Mutating an antibody Fv against GTP cyclohydrolase 1 feedback regulatory protein

The chemical problem at this site on GTP cyclohydrolase 1 feedback regulatory protein was its mixed character. Helices, strands and loops brought acidic and basic side chains close to exposed hydrophobic ones, so an antibody had to cover the nonpolar parts without leaving nearby charges poorly solvated or badly paired. Every structure and binding effect described here was predicted by computation, and none was measured.

Target sequence: MPYILISTQIRLETGPTMVGDEYSDPSIMNYLGARKITVLGNNFSEYHVDEPPRLVLDKLDKIGYRVVSMTGVGQTLVWCLHKESSNTL

Starting antibody: VH: EVQLVESGGGLVQPGGSLRLSCAASGFTSDYYEYHWVRQAPGKGLEWVASISVFLDMESYADSVKGRFTISADTSKNTAYLQMNSLRAEDTAVYYCAREEFGYDEDNNIGQNMYWGQGTLVTVSS VL: DIQMTQSPSSLSASVGDRVTITCRASQSIDFLLAWYQQKPGKAPKLLIYSASNLASGVPSRFSGSRSGTDFTLTISSLQPEDFATYYCQQHFLGTRTFGQGTKVEIK

Predicted structure:
Amino acid sequence: MPYILISTQIRLETGPTMVGDEYSDPSIMNYLGARKITVLGNNFSEYHVDEPPRLVLDKLDKIGYRVVSMTGVGQTLVWCLHKESSNTL
Amino acid sequence: EVQLVESGGGLVQPGGSLRLSCAASGFTSDYYEYHWVRQAPGKGLEWVASISVFLDMESYADSVKGRFTISADTSKNTAYLQMNSLRAEDTAVYYCAREEFGYDEDNNIGQNMYWGQGTLVTVSS
Amino acid sequence: DIQMTQSPSSLSASVGDRVTITCRASQSIDFLLAWYQQKPGKAPKLLIYSASNLASGVPSRFSGSRSGTDFTLTISSLQPEDFATYYCQQHFLGTRTFGQGTKVEIK
Repeated sequence: MPYILISTQIRLETGPTMVGDEYSDPSIMNYLGARKITVLGNNFSEYHVDEPPRLVLDKLDKIGYRVVSMTGVGQTLVWCLHKESSNTL
Repeated sequence: EVQLVESGGGLVQPGGSLRLSCAASGFTSDYYEYHWVRQAPGKGLEWVASISVFLDMESYADSVKGRFTISADTSKNTAYLQMNSLRAEDTAVYYCAREEFGYDEDNNIGQNMYWGQGTLVTVSS
Repeated sequence: DIQMTQSPSSLSASVGDRVTITCRASQSIDFLLAWYQQKPGKAPKLLIYSASNLASGVPSRFSGSRSGTDFTLTISSLQPEDFATYYCQQHFLGTRTFGQGTKVEIK
């Protein structure tokens, strides 16, 4: 069952919003307009958009994702979204 | 070697129907979309419809909404365009395209676009 | 519908010229814009995706850029095989719209 995590620092009005990593679905990353973050000294890739989380949530809602949980850790807000399989009809 | 082969074009009267098929072979990506793009004689490209089974999303140009239906059968690697209530202005070469998504060697989000040869649809009395 | 206004509709150029084609979106489409090349009787070929990314197998003389809702395709030194029609296409939020095309002809 596909879950997506998105996160932002405590900047709800401007972004950026983190939307994926190397394990994320590339068709969803393309749909969101995500771009790789270059982080000096790191060996992993993170993907973000220059949009606030509300706009990212709206885009994900259009393709069937629903927020199932939200939490804060330090300065970071995290949303967990789930999409039910379309084949369950 | 990847290949897309369109079929089902032909001559049809206004108000008639046709079903186009696009058979895909040789593709290995699990992340893809199908598109139908048409080109009237001597004119530019016009997007018609798209389907992403994996995003559970279908989209249509306003000029064809309610008349055309895009579908895909993933078990047959085939996309379809059902065209109903055809009009003279639907006369065009219809191209099938397959868009594939992935990560390149530098982990950038990459995409490739593959096209069929096109099939001619003529709507004429 | 998002409208894509492409300019110019045609141009004449010589081998070795720098060619610039522009495309303007009627609203923000972020960087979700592609450039295609089409030769007579052939299917289109993807040149640039995501406004500035060069597609596989495309020569480096092709480049794309974005400024707001204005997008540019540049051919740094036109070659004989580059005489064709060029289209921009937006793919914002699942819809897709082509510009009207730019025909590049031999001067």

Residues are numbered sequentially along each chain, without a standard antibody scheme. Antibody residues are marked heavy or light, and the others belong to the target.

In the starting model, the heavy chain lay over the helix running from Pro26 to Leu32 and the loop before it, with CDR-H3 also reaching Lys36 and Tyr47. The light chain sat against Gly33, Arg35, Glu51 and Lys59. Each variant was made from the best design so far, called the template, and compared with it.

Variant 1. Introducing heavy N107G left the predicted affinity about where it was. The asparagine, in CDR-H3, had hydrogen bonded to Glu22 through its side chain and to Tyr47 through its backbone. Glycine kept only the backbone bond. The bond to Glu22 was probably worth little, as is common when water can serve equally well as a partner. The template stayed the same.

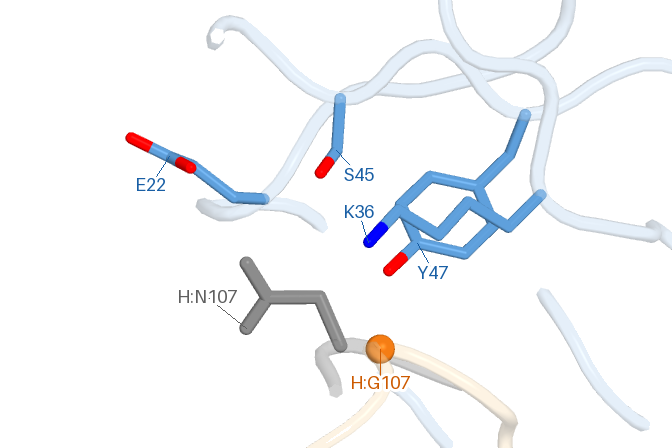
Heavy N107G near target Glu22, Lys36 and Tyr47, with the old side chain in gray, the new one in orange and target residues in blue. The close-ups each come from a single predicted structure, whose polar contacts are dashed; the text follows the consensus of the predictions, so the two can differ.

Variant 2. For light D30L, the predicted consequence for complex formation was a gain. The aspartate in CDR-L1 had held its negative charge close to that of Glu51, whereas leucine packed against the glutamate. Relief of that repulsion was the likeliest explanation, perhaps helped by the new packing. Elsewhere, heavy Asp56 formed a salt bridge with Lys83 and the backbone of light Ser50 hydrogen bonded to Arg35, and these may also have contributed. This variant became the template.

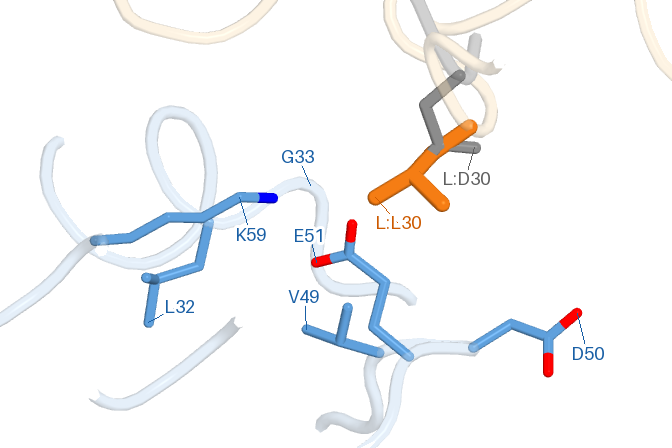
Light D30L with target Gly33, Asp50, Glu51 and Lys59.

Variant 3. Taken on its own, light F92Y appeared to favor binding in the prediction. The phenylalanine in CDR-L3 had rested against Lys59. Tyrosine preserved that contact while also packing on Glu51 and hydrogen bonding to it, and light Leu30 now touched Gly33. Tyrosine seemed well matched to this spot, since its ring could lie along the lysine's methylene groups while its hydroxyl gave the carboxylate a donor. The mutation was carried forward.

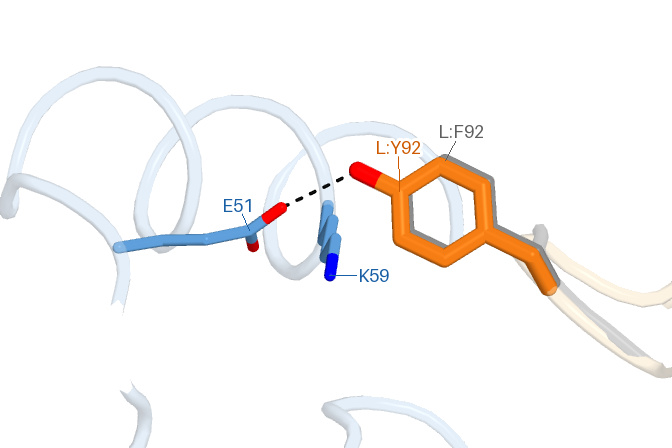
Light F92Y with target Glu51 and Lys59.

Variant 4. Under heavy F54Y, modelled binding was essentially unaffected. The phenylalanine in CDR-H2 had only grazed Ser27 and Lys83, while tyrosine packed on Asp25 and hydrogen bonded to it. The chemistry resembled that of the previous variant, yet brought no benefit, possibly because the new bond only just repaid the cost of taking water from the aspartate. The template kept phenylalanine.

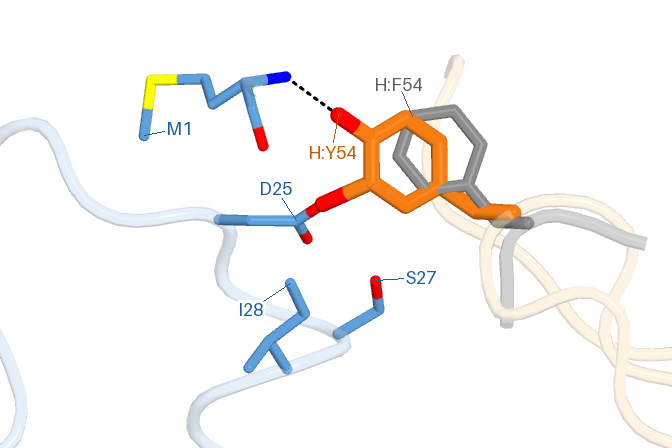
Heavy F54Y with target Asp25, Ser27 and Ile28.

Variant 5. One would expect the heavy L55I variant to bind about as tightly as the template. This CDR-H2 leucine had covered a hydrophobic patch formed by Ile28, Tyr31 and Ile63. Isoleucine held on to Tyr31 and Ile63, lost Ile28, and made a backbone hydrogen bond to Lys83. The two side chains have the same volume and differ in branching, and the patch apparently accepted either. Leucine stayed.

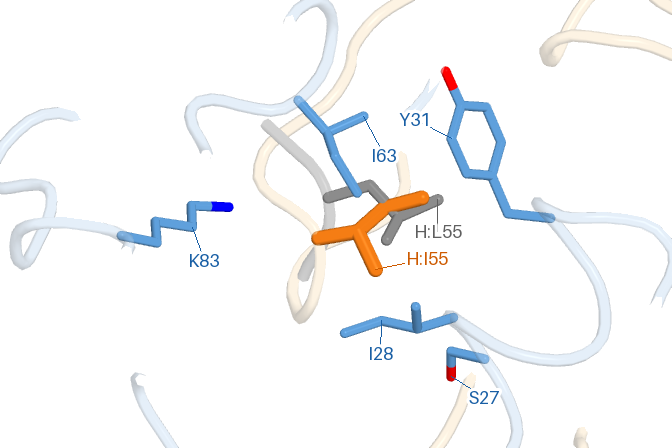
Heavy L55I with target Ile28, Tyr31, Ile63 and Lys83.

Variant 6. Introducing heavy Y31M lowered the predicted affinity. The tyrosine in CDR-H1 had packed against both Asp25 and Pro26, but methionine reached only Asp25. Aromatic rings stack well on proline, and a flexible methionine may have given up that interaction without offering anything in its place. A new contact between heavy Phe54 and Ile28 did not make up the difference, and the mutation was dropped.

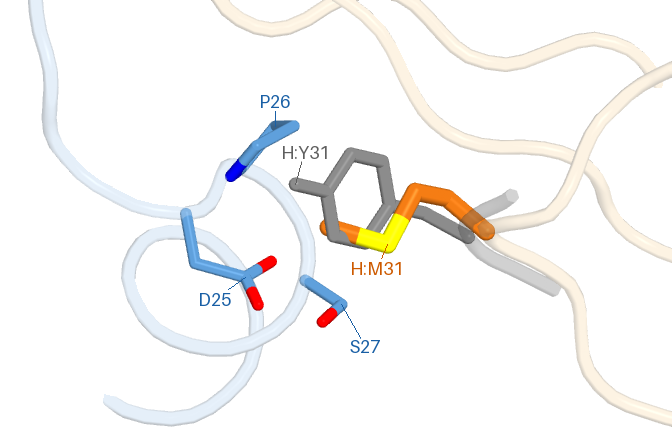
Heavy Y31M with target Asp25, Pro26 and Ser27.

Variant 7. For heavy F101P, the computed effect on complex formation was negligible. The phenylalanine in CDR-H3 had lain across Pro26, Ser27 and Asn30, and proline retained only Ser27. Meanwhile heavy Leu55 met Ser27, heavy Glu99 hydrogen bonded to Asn30, and light Ser50 lost its bond to Arg35. These shifts may have offset the loss of the ring, although the contacts alone did not settle the matter. The template was unchanged.

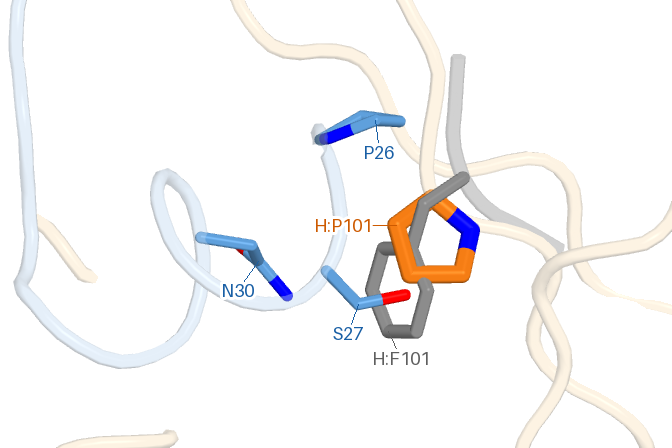
Heavy F101P with target Pro26, Ser27 and Asn30.

Variant 8. On its own, heavy Y31N appeared to be binding-neutral in the model. Asparagine gave up the tyrosine's packing on Asp25 and Pro26 and hydrogen bonded to Ser27 instead, while heavy Phe54 came against Ser27 and Ile28. Losing Pro26 was therefore not necessarily costly. The polar contact, which methionine had not made, plausibly compensated. Tyrosine remained in the template.

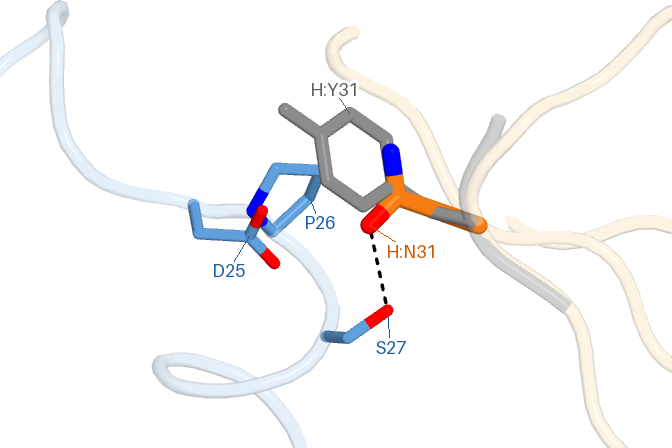
Heavy Y31N with target Asp25, Pro26 and Ser27.

Variant 9. With heavy Y31F, predicted binding was much the same as before. Phenylalanine packed on Asp25 and Pro26 just as tyrosine had, which suggested that the hydroxyl added little. Read together, the substitutions here implied that either an aromatic ring on the proline or a hydrogen bond to Ser27 would serve. The mutation was not adopted.

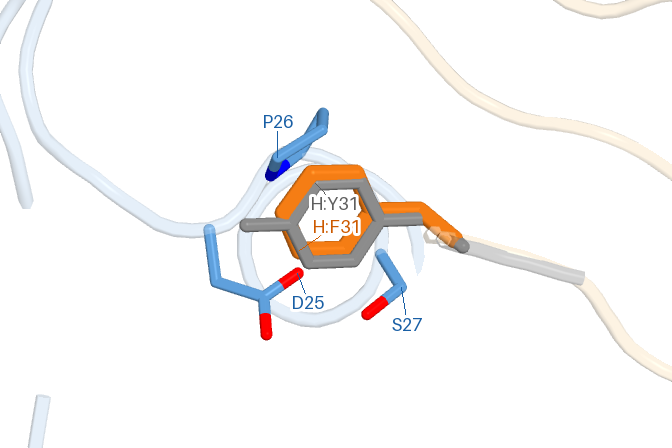
Heavy Y31F with target Asp25, Pro26 and Ser27.

Variant 10. The light L32W variant would be expected to bind far more weakly than the template. The leucine in CDR-L1 had sat against Gly33, just past the end of the helix. With tryptophan, the complex could not be modelled reliably, so there were no new contacts to interpret. Packing on a glycine brings a side chain close to the target's main chain, and a large, rigid indole may simply have lacked room. The variant was discarded.

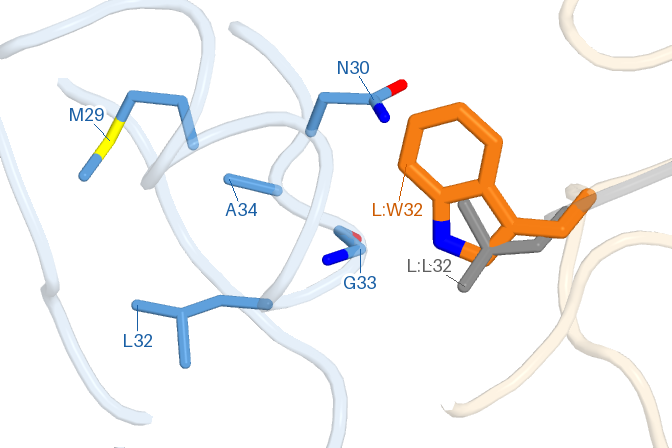
Light L32W with target Asn30, Leu32, Gly33 and Ala34.

Variant 11. Introducing light S50T kept the computed affinity roughly level. Both serine and threonine at this CDR-L2 position hydrogen bonded to Arg35 through the backbone. That bond did not involve the side chain, which probably explained why an extra methyl group mattered so little. Serine was retained.

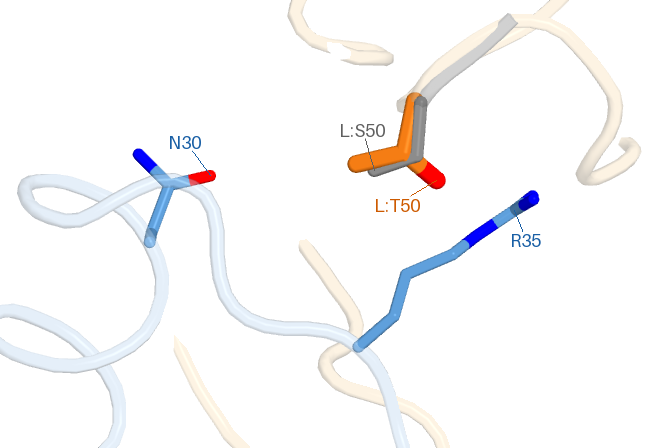
Light S50T with target Asn30 and Arg35.

Variant 12. For heavy Y103L, the modelled consequence was a loss of binding. The tyrosine in CDR-H3 had packed among Ser24, Pro26 and Tyr47 and hydrogen bonded to the backbone of Ser24. Leucine, shorter and without a hydroxyl, merely brushed Lys36 and Tyr47. Heavy Ile109 picked up Pro26, but heavy Phe101 lost it, and the backbone bonds from heavy Asp106 to Lys36 and from heavy Asn107 to Tyr47 disappeared. The tyrosine thus seemed to position much of the loop, and it stayed in the template.

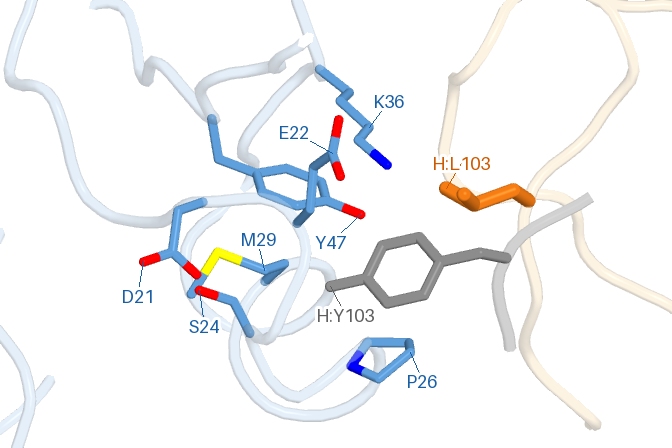
Heavy Y103L with target Ser24, Pro26, Lys36 and Tyr47.

Variant 13. Taken alone, light L93G was predicted to favor binding. The leucine in CDR-L3 had packed on Lys59, whereas glycine made only glancing contact with Tyr31 and Lys62. Next door, however, light Tyr92 gained a hydrogen bond to Lys59. Removing the leucine may have given the lysine room, or the loop enough flexibility, to form that bond. This variant became the template.

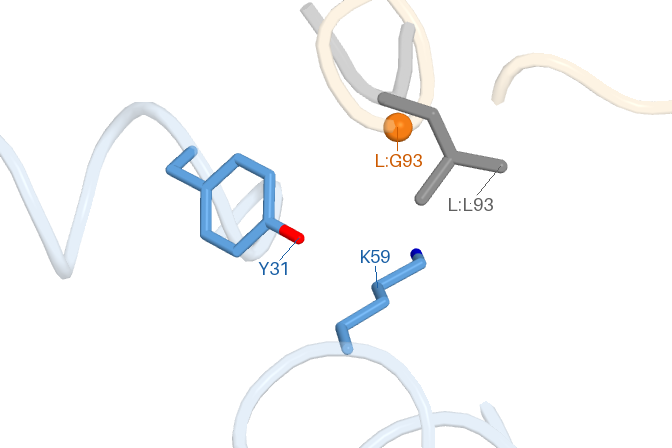
Light L93G with target Tyr31 and Lys59.

Variant 14. Under heavy L55I, now made in the template containing light Gly93, computed binding was about the same. Leucine and isoleucine each packed on Ile28, Tyr31 and Ile63, and each made the backbone hydrogen bond to Lys83. With the contacts matched, there was little to choose between them, and leucine was kept.

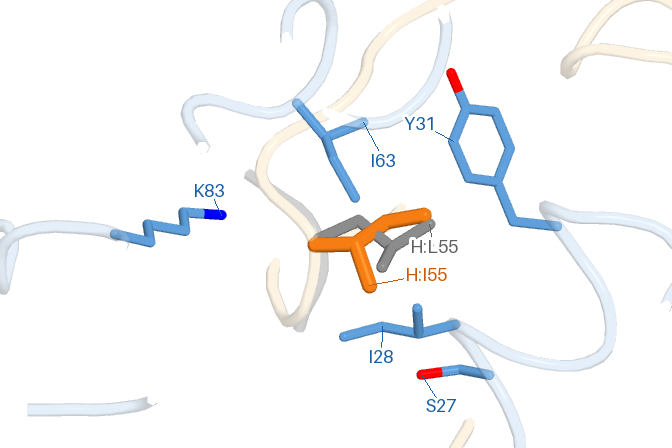
Heavy L55I in the light Gly93 background, with target Ile28, Tyr31, Ile63 and Lys83.

Variant 15. One would expect the light L32Q variant to bind more tightly than the template. Glutamine kept the leucine's packing on Gly33 and added hydrogen bonds to the backbone of Asn30 and Tyr31. Carbonyls in the last turn of a helix often lack partners, and a slender, flexible amide could plausibly reach them where leucine had no donor and tryptophan seemed too bulky. Heavy Ile109 also regained contact with Ala34, while light Phe31 lost contacts it had been making with Gly33 and Ala34. The mutation was carried forward.

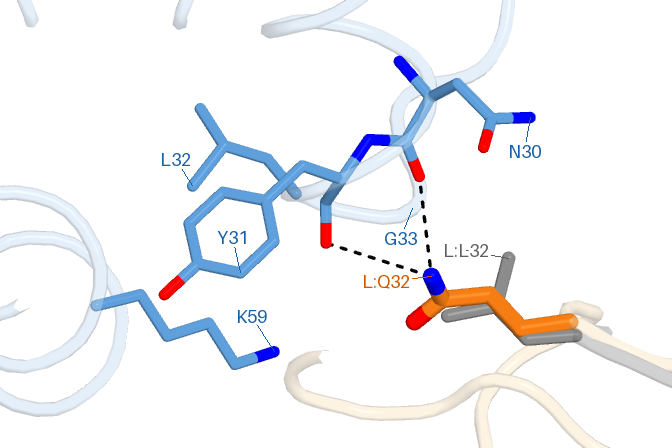
Light L32Q with target Asn30, Tyr31 and Gly33.

Variant 16. Introducing heavy L55I into the template containing light Gln32 left the predicted affinity about the same. Both residues covered Ile28, Tyr31 and Ile63, and the isoleucine model added the backbone bond to Lys83. That bond had come and gone with leucine too, so it was probably marginal. Leucine again stayed.

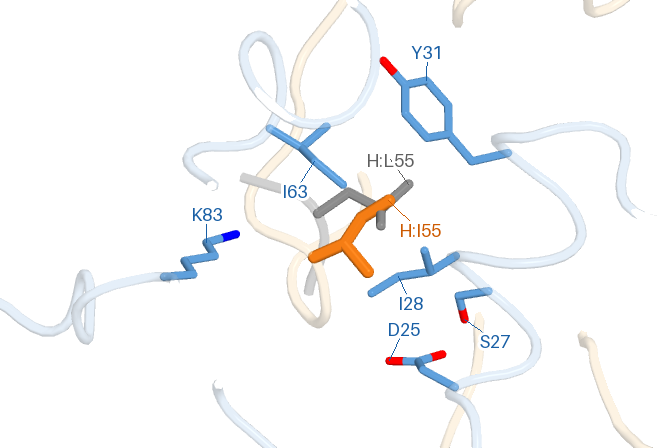
Heavy L55I in the light Gln32 background, with target Ile28, Tyr31, Ile63 and Lys83.

The best design overall was variant 15, which carried light D30L/L32Q/F92Y/L93G and the original heavy chain. It was predicted to bind far better than the starting antibody, and its interface was modelled with confidence. In that model, light Tyr92 hydrogen bonded to Glu51 and packed on Lys59, though its hydrogen bond to the lysine was no longer evident, and the backbone of light Gly93 bonded to Lys62.

Final antibody: VH: EVQLVESGGGLVQPGGSLRLSCAASGFTSDYYEYHWVRQAPGKGLEWVASISVFLDMESYADSVKGRFTISADTSKNTAYLQMNSLRAEDTAVYYCAREEFGYDEDNNIGQNMYWGQGTLVTVSS VL: DIQMTQSPSSLSASVGDRVTITCRASQSILFQLAWYQQKPGKAPKLLIYSASNLASGVPSRFSGSRSGTDFTLTISSLQPEDFATYYCQQHYGGTRTFGQGTKVEIK

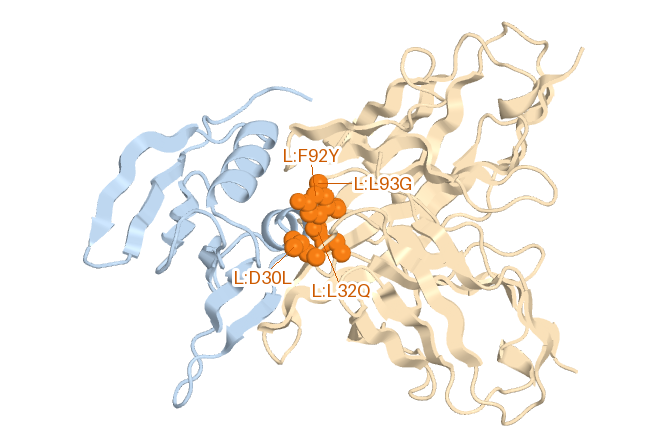
The whole final complex, with the target in pale blue, the antibody in pale orange and the side chains that differ from the start as orange spheres.

On the heavy side, the predictions favored tyrosine at heavy 103, where it could pack on Pro26 and Tyr47 and bond to the Ser24 backbone. Leucine or isoleucine at heavy 55 suited the patch of Ile28, Tyr31 and Ile63. Heavy 31 accepted an aromatic ring against Pro26 or an asparagine reaching Ser27, while heavy 54, 101 and 107 each tolerated the substitution tried. Heavy Asp56, Met57, Asp106 and Ile109 and light Phe31 also lined the interface, but were never varied.

On the light side, the predictions favored an uncharged residue such as leucine at light 30 beside Glu51, glutamine at light 32 to meet the backbone at the helix end, tyrosine at light 92 against Glu51 and Lys59, and glycine at light 93. They argued against an acid facing Glu51, tryptophan against Gly33, methionine at heavy 31 and leucine in place of heavy Tyr103.